# Designing a minibinder against a COQ10 START domain protein

The target is a coenzyme Q-binding protein COQ10 START domain-containing protein from Pseudomonadota. All structures and binding outcomes here are computed, with none measured.

Target sequence: MPKINKTSLVNHSSSSMYELVKNVDDYSKFLPMCVDSNSSEQDDGSIIATVDIVFKGLPFSFTTININQPQKKISMKLKKGPFKSMSGYWEFIKIDEKNSKINFFLEWSFKNFLIEKTTGYVFNELSESLMDAFIQQADKNGK

Starting binder, 64 residues: SDSLIDKMSDKELKKFGKKLEKLIKKQFKKGEFKKEFSKLLDELKRAFKNPKELREFLKNFIEN

Computed backbone of the complex, before any changes:
């Protein structure tokens, strides 16, 4: 099962990193591959989040159900997309007021091997780039 | 809310379809799963005959 497991020590507060990852509607403004993004809160407090990406002319789209634990964790599970399964989380661990440790875990299985060998590449590129993209945006915001 | 494929113009869908066609042909030339990729290529080529069919094919392929 394909997976990402990344950890980074960042010169940004856990709260600021949490807010960047939480605000899905802003992804299209700074994630290089993201052409559209939107979210809506459900009655139970969970978030329906849709991310539309294009890489090298190939589109990919997916929707998750997100559960946010303020300034600590964002959990994600599959709602819609060409997957058999997908789930993961972001953890935001406070070191001090200006520094945090960010954990990113994601695992997935594509619906079939035709997707895996064709458009699945787009999702793989997105997933590998996410940690660095959020850190770069945090750096830009801090200046 | 509207899906990514529903938001794309017919021109954009044709560009995506051609990119996908090239990827399928590349996989076919590698020799793995030739029957499956040949069938997929035939389905895609038929869908190119009109914009509505191409949109439905691509939507089913990348969103479901």
């Amino acid at each position: 099962m394909p997976k990402i497991n990344k950890t980074s020590l960042v010169n940004h507060s856990s709260s600021s990193m949490y807010e960047l990852v939480k605000n899905v509607d802003d992804y299209s403004k700074f994630l290089p591959m993201c052409v559209d993004s939107n979210s809506s809160e459900q009655d139970d407090g969970s978030i329906i989040a849709t991310v539309d990406i294009v890489f090298k002319g190939l589109p990919f789209s997916f929707t998750t159900i997100n559960i946010n634990q303020p300034q600590k964790k964002i959990s994600m599970k599959l709602k819609k997309g060409p997957f058999k399964s997908m789930s993961g989380y972001w953890e935001f661990i406070k070191i001090d007021e200006k520094n945090s440790k960010i954990n990113f875990f994601l695992e997935w299985s594509f619906k079939n091997f035709l997707i895996e060998k064709t458009t699945g590449y787009v999702f793989n590129e997105l997933s590998e780039s996410l940690m660095d993209a959020f850190i770069q945006q945090a750096d830009k915001n801090g200046k | 809310s509207d899906s990514l494929i529903d938001k794309m113009s017919d021109k954009e869908l044709k560009k995506f379809g051609k990119k996908l066609e090239k990827l399928i042909k590349k996989q076919f030339k590698k020799g793995e799963f030739k029957k499956e990729f040949s069938k997929l290529l035939d389905e895609l080529k038929r869908a190119f005959k009109n914009p509505k069919e191409l949109r439905e094919f691509l939507k089913n392929f990348i969103e479901n």

The site has two main parts: a strand-and-loop surface running from target D52 to S61, and a helical stretch from F113 to T119. Each trial edits the baseline, meaning the best design so far, and is compared with it.

## Trial 1: F33->L

F33->L is predicted to leave binding about as it is. The binder's loop residue F33 rests against target F113, whereas leucine finds no steady partner. Binder Q27 also loses its hydrogen bond to the target K117 backbone, while binder K19 gains one to the target K56 backbone. An aromatic ring at 33 seems dispensable, but the edit is not kept.

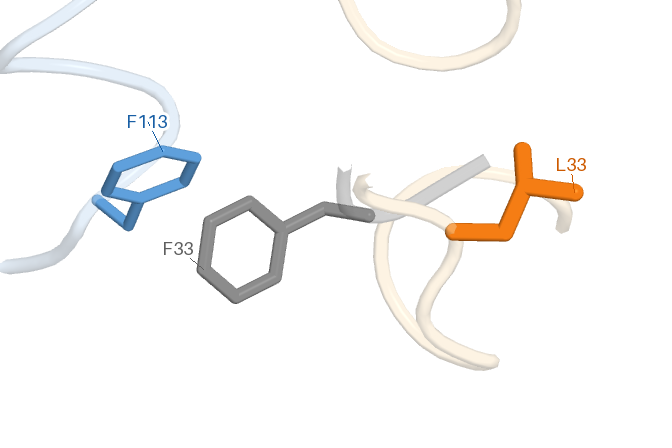
F33->L beside target F113, with the old side chain gray, the new one orange and target residues blue. Only one of the repeated predictions is pictured each time, with dashes for its possible hydrogen bonds; the description keeps to bonds found in a majority of the models.

## Trial 2: F61->L/I62->A

The predicted effect of F61->L/I62->A on binding is a large reduction. In the baseline's third helix, F61 covers target L114 and I115, and I62 meets target P59 and T119. The variant has no reliable placement on the target. Shrinking both neighbors probably removes too much nonpolar surface, and the pair is dropped.

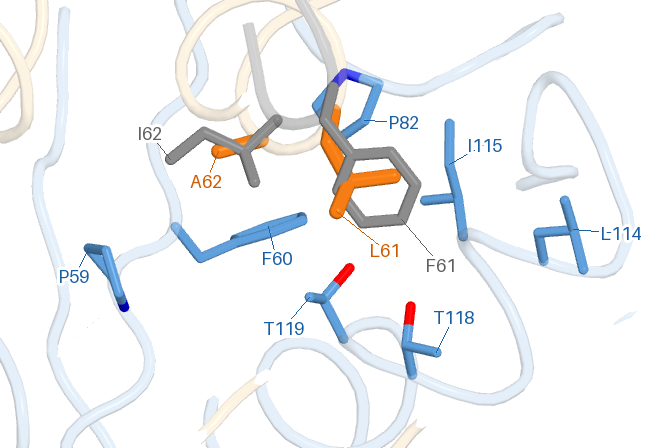
F61->L/I62->A with target P59, L114, I115 and T119.

## Trial 3: E36->T

Upon E36->T, the complex is predicted to form less readily. E36, in the binder's second helix, lies against target F113, and with threonine the binding mode becomes uncertain. A short, beta-branched side chain may suit this helical position poorly. E36 stays.

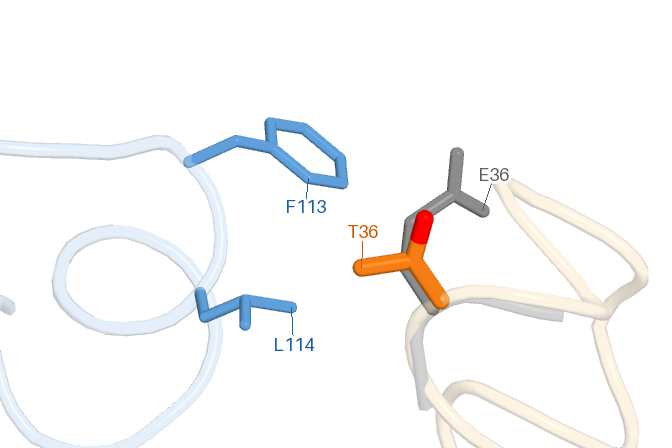
E36->T near target F113 and L114.

## Trial 4: L23->W/F33->M

Owing to L23->W/F33->M, the modelled complex weakens sharply. Binder L23, in the first helix, sits between target L58 and T118, and binder F33 meets target F113. No dependable arrangement emerges after the edits, and both are discarded. Tryptophan may be too bulky for that space, though its effect is not isolated.

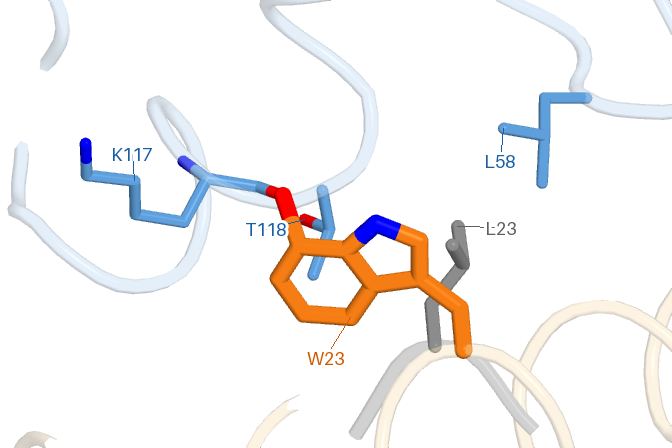
L23->W with target L58, K117 and T118.

## Trial 5: K19->T/I62->V

Set against the baseline, the K19->T/I62->V variant shows superior predicted binding. In the first helix, T19 keeps lysine's contact with target L58. V62 only grazes target P82, I115 and T119, where isoleucine leaned on P59 and T119. Binder K15 picks up target G57, and binder Q27 loses its hydrogen bond. These contacts do not readily explain the gain, and neither edit can be credited alone. Both enter the baseline.

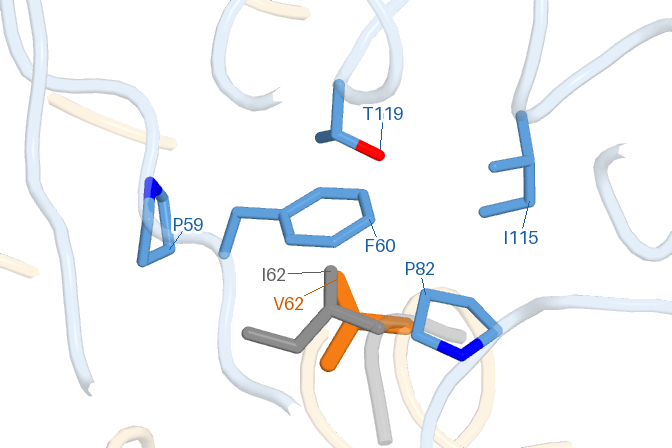
I62->V among target P59, P82, I115 and T119.

## Trial 6: L4->K/L23->T

With L4->K/L23->T, predicted binding worsens greatly. L4, in the binder's N-terminal loop, lies across target D52, P59 and S61, while binder L23 contacts target L58 and T118. The variant cannot be placed with confidence. Replacing both leucines with polar residues plausibly costs packing in both places, and the baseline stands.

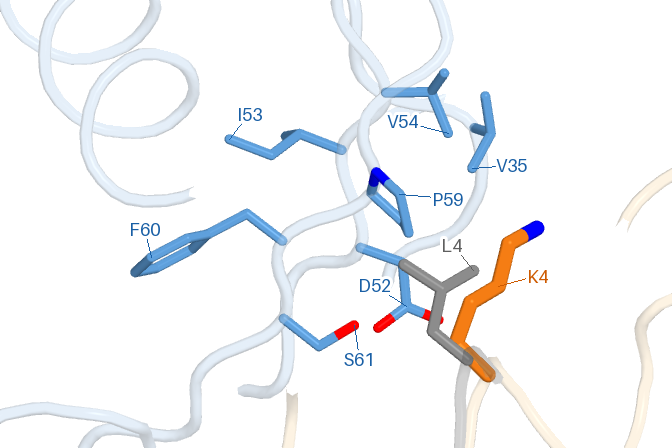
L4->K facing target V35, D52, V54, P59 and S61.

## Trial 7: L20->T/L23->H

What L20->T/L23->H is predicted to do to binding is weaken it severely. These leucines lie a turn apart in the binder's first helix. Both touch target T118, and L23 also reaches target L58. With both replaced, the model settles on no trustworthy complex. Losing their shared cover of T118 may be the cause, but this trial cannot separate the edits. The pair is set aside.

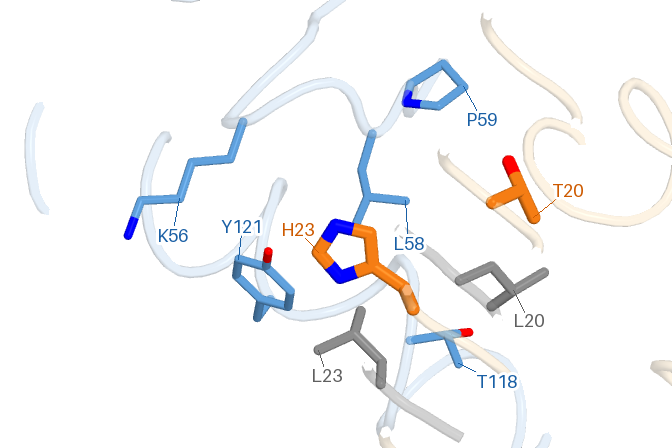
L20->T/L23->H near target L58, T118 and Y121.

## Trial 8: L4->F/F33->N

The computed effect of L4->F/F33->N on binding is an improvement. F4 keeps leucine's contacts with target D52, P59 and S61 and extends to V35, I53 and V54. N33 still meets target F113. Binder Q27 regains its hydrogen bond, although binder K15, F16 and N64 lose their links to target G57, T119 and K111, respectively. A broad ring covering more strand surface is a plausible reason for the gain, but the edits are only tested together. Both are carried forward.

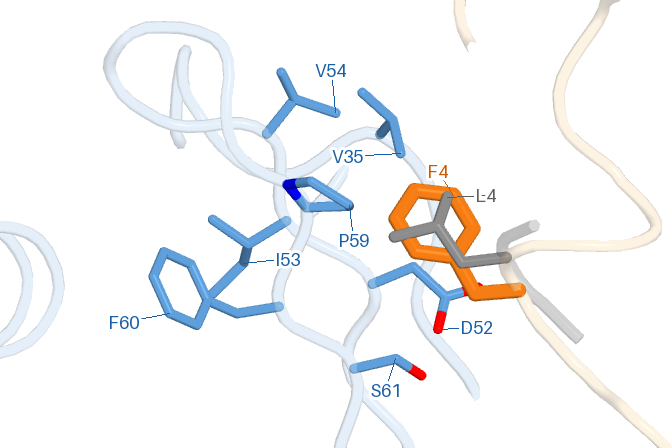
L4->F over target V35, D52, I53, V54, P59 and S61.

## Trial 9: F16->H/E36->D

Upon F16->H/E36->D, the complex is expected to form about as readily. In the first helix, H16 keeps target P59, trades L58 for V54 and hydrogen-bonds to the G57 backbone. The shorter acid at binder position 36 moves from target F113 to L114. Binder L20 and L23 leave target T118, while binder F4 and I5 add contacts with target F60 and P59. Gains and losses appear to cancel, and the baseline is unchanged.

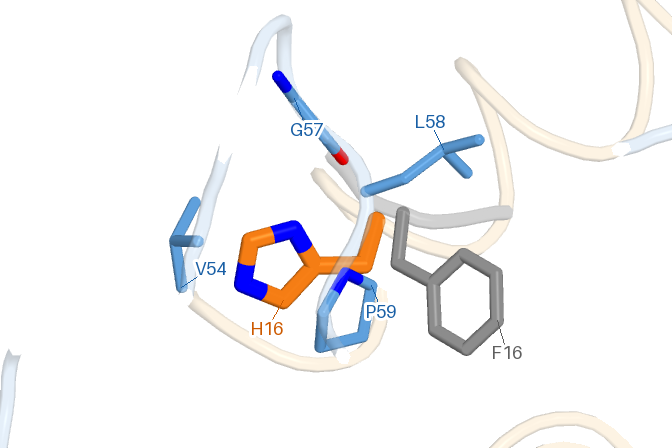
F16->H with target V54, G57, L58 and P59.

## Trial 10: K26->R/N33->K

Owing to K26->R/N33->K, the predicted complex weakens. Binder position 26, in the first helix, makes no lasting target contact with either side chain, and K33 meets target F113 as asparagine does. Binder E32 replaces E36 against that ring, and binder F16 regains target T119. The contacts offer no clear cause, though added positive charge near target K111 and K117 could be unfavorable. Neither edit is kept.

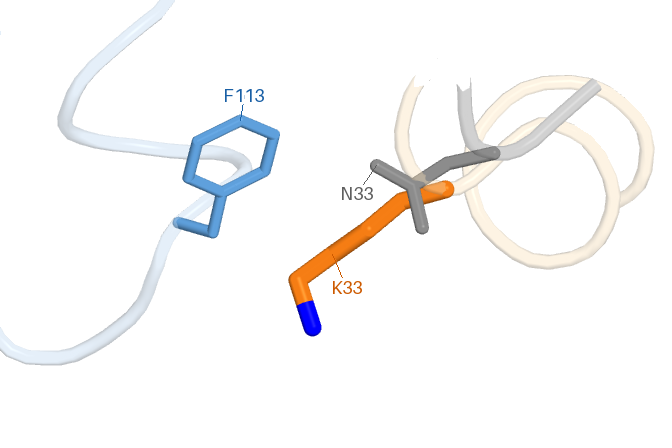
N33->K beside target F113.

## Trial 11: I24->L/Q27->I

Against the baseline, the I24->L/Q27->I variant has far inferior predicted binding. Both positions are in the binder's first helix. L24 loses isoleucine's light touch on target T118. I27 still lies against target K117 but cannot hydrogen-bond to its backbone as glutamine does. That bond is also absent in trials 1 and 5 without a net penalty, so its loss alone is an unconvincing explanation. Altered packing within the binder may contribute. Both edits are dropped.

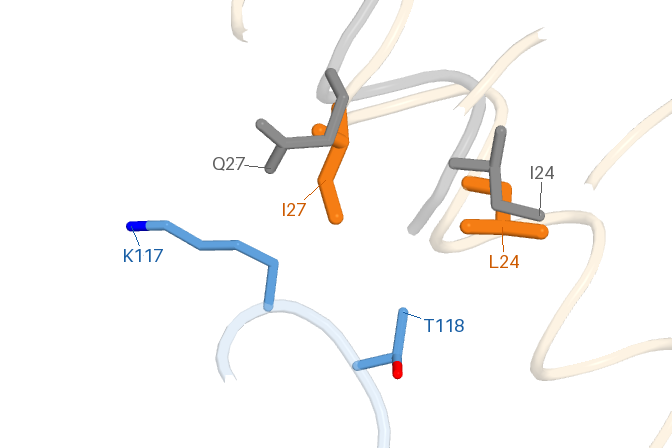
I24->L/Q27->I with target K117 and T118.

## Trial 12: F4->N/F37->L

With F4->N/F37->L, computed binding worsens drastically. Binder F4 spans the target's strand surface, and binder F37, in the second helix, contacts target F113, L114 and K117. Without these rings, no credible bound position is found. The pair probably loosens the grip on both parts of the site at once, and both phenylalanines remain.

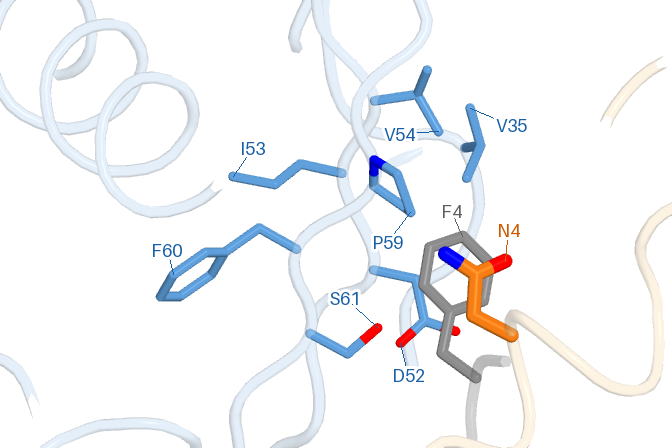
F4->N facing target V35, D52, V54, P59 and S61.

## Trial 13: F37->Y

F37->Y is predicted to weaken binding. Tyrosine keeps the contacts with target F113 and L114 but loses K117. Since only a hydroxyl is added, the likely reading is that this spot lacks either the room or a hydrogen-bond partner for it. The baseline retains F37.

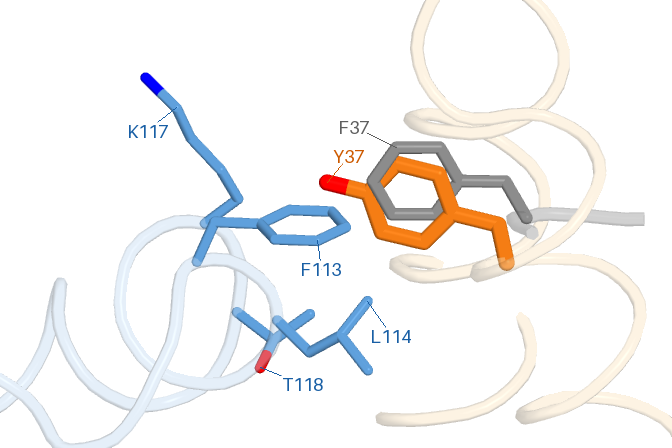
F37->Y among target F113, L114, K117 and T118.

## Trial 14: Q27->E/F61->Y

The modelled effect of Q27->E/F61->Y on binding is roughly neutral. E27 stays against target K117, but its carboxylate cannot donate a hydrogen bond to the backbone. Y61 keeps target I115, reaches T118 and T119, and hydrogen-bonds to T118 and the L114 backbone. Binder V62 gains target P59 and F60, and binder N64 regains target K111, while binder L23 loses target L58. The hydroxyl finds partners here, yet the pair brings no net benefit and is not adopted.

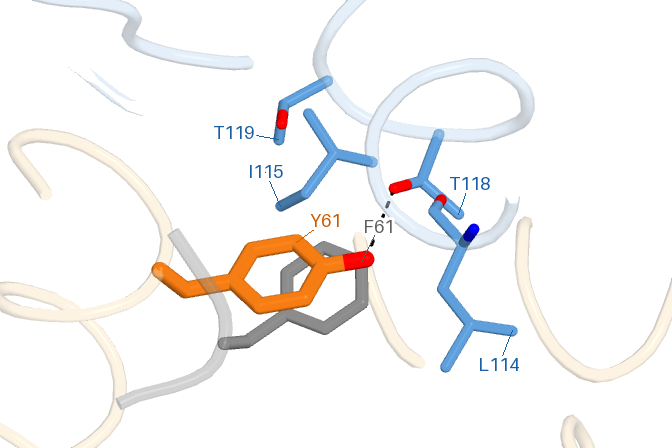
F61->Y with target L114, I115, T118 and T119.

## Trial 15: L23->H

Upon L23->H, the complex is predicted to form more readily. Histidine keeps target L58 and gives up T118. Binder F16 shifts from target L58 to V54 and G57, and binder F4 trades target I53 for F60, which suggests a better seating on the strand and loop. The same histidine accompanies a large loss in trial 7, pointing to L20->T or the earlier baseline as the problem there. H23 joins the baseline.

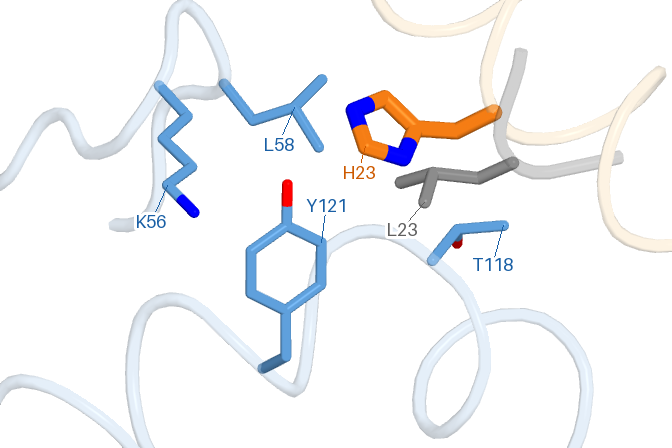
L23->H near target K56, L58, T118 and Y121.

## Trial 16: F16->H

Owing to F16->H, the computed complex weakens. Phenylalanine lies on target V54, G57 and P59. Histidine keeps V54 and P59 and again hydrogen-bonds to the G57 backbone. However, binder L20 loses target T118, and binder F61 gains T118 but loses target L114 and its backbone hydrogen bond to T119. The new bond apparently does not repay these losses. The neutral result in trial 9 involves E36->D and a different baseline, so the cost may depend on context. F16 is retained.

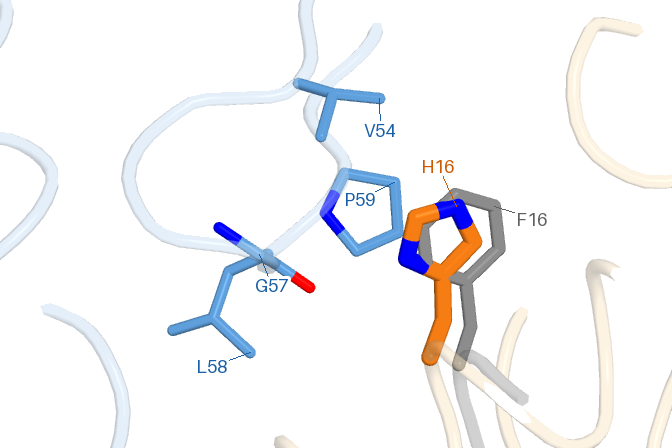
F16->H against target V54, G57, L58 and P59.

## Trial 17: F48->M

Compared with the baseline, the F48->M variant is essentially indistinguishable in predicted binding. Neither side chain at this position in the binder's second helix makes a stable target contact, which is consistent with the outcome. The edit is not taken up.

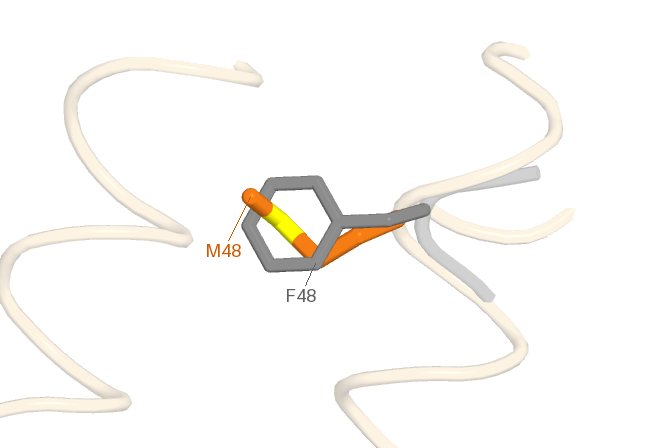
F48->M, with no target residue close enough to be drawn.

## The final design

The best design comes from trial 15 and carries L4->F/K19->T/L23->H/F33->N/I62->V. Its predicted binding is far better than the starting binder's, and its interface is modelled with confidence.

Final sequence: SDSFIDKMSDKELKKFGKTLEKHIKKQFKKGENKKEFSKLLDELKRAFKNPKELREFLKNFVEN

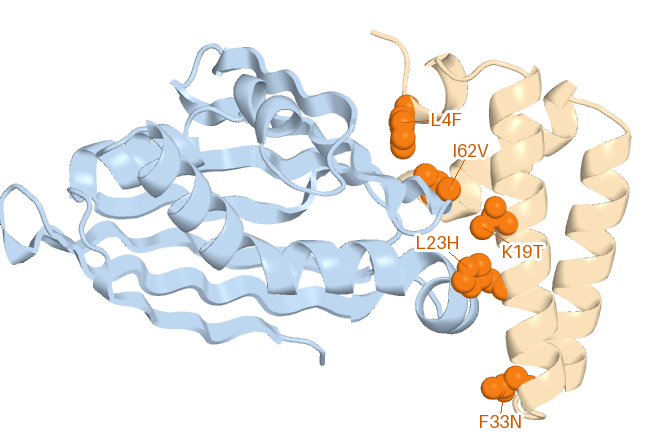
The final complex, with the target pale blue, the binder pale orange and side chains that differ from the start as orange spheres.

## What the target wants

The predictions favor a binder that covers both parts of the site with nonpolar side chains. On the strand and loop, that means phenylalanine at binder position 4, over target V35, V54, P59 and F60, and at 16, against target V54, G57 and P59. Binder T19, L20 and H23 gather around target L58, with L20 also reaching target T118. Binder V62 meets target P59 and F60 and pairs its backbone with that of target S61. The salt bridges from binder K7 to target D36 and D52 appear in both the starting and final designs but are untested.

On the target helix, the predictions favor phenylalanine at binder position 37 and an aromatic ring at 61, both near target L114. Binder Q27 suits target K117, and binder N33 and E36 suit target F113, although position 33 tolerates some variety.

The single edits to avoid are E36->T, F37->Y and, in the final context, F16->H. The largest predicted losses all come from pairs, so the warnings against polar residues at binder positions 4 and 20, tryptophan at 23, I24->L/Q27->I and shrinking 61 and 62 together are less specific. Added hydrogen bonds bring no dependable gain, and an edit from an unfavorable pair can be worth retesting alone.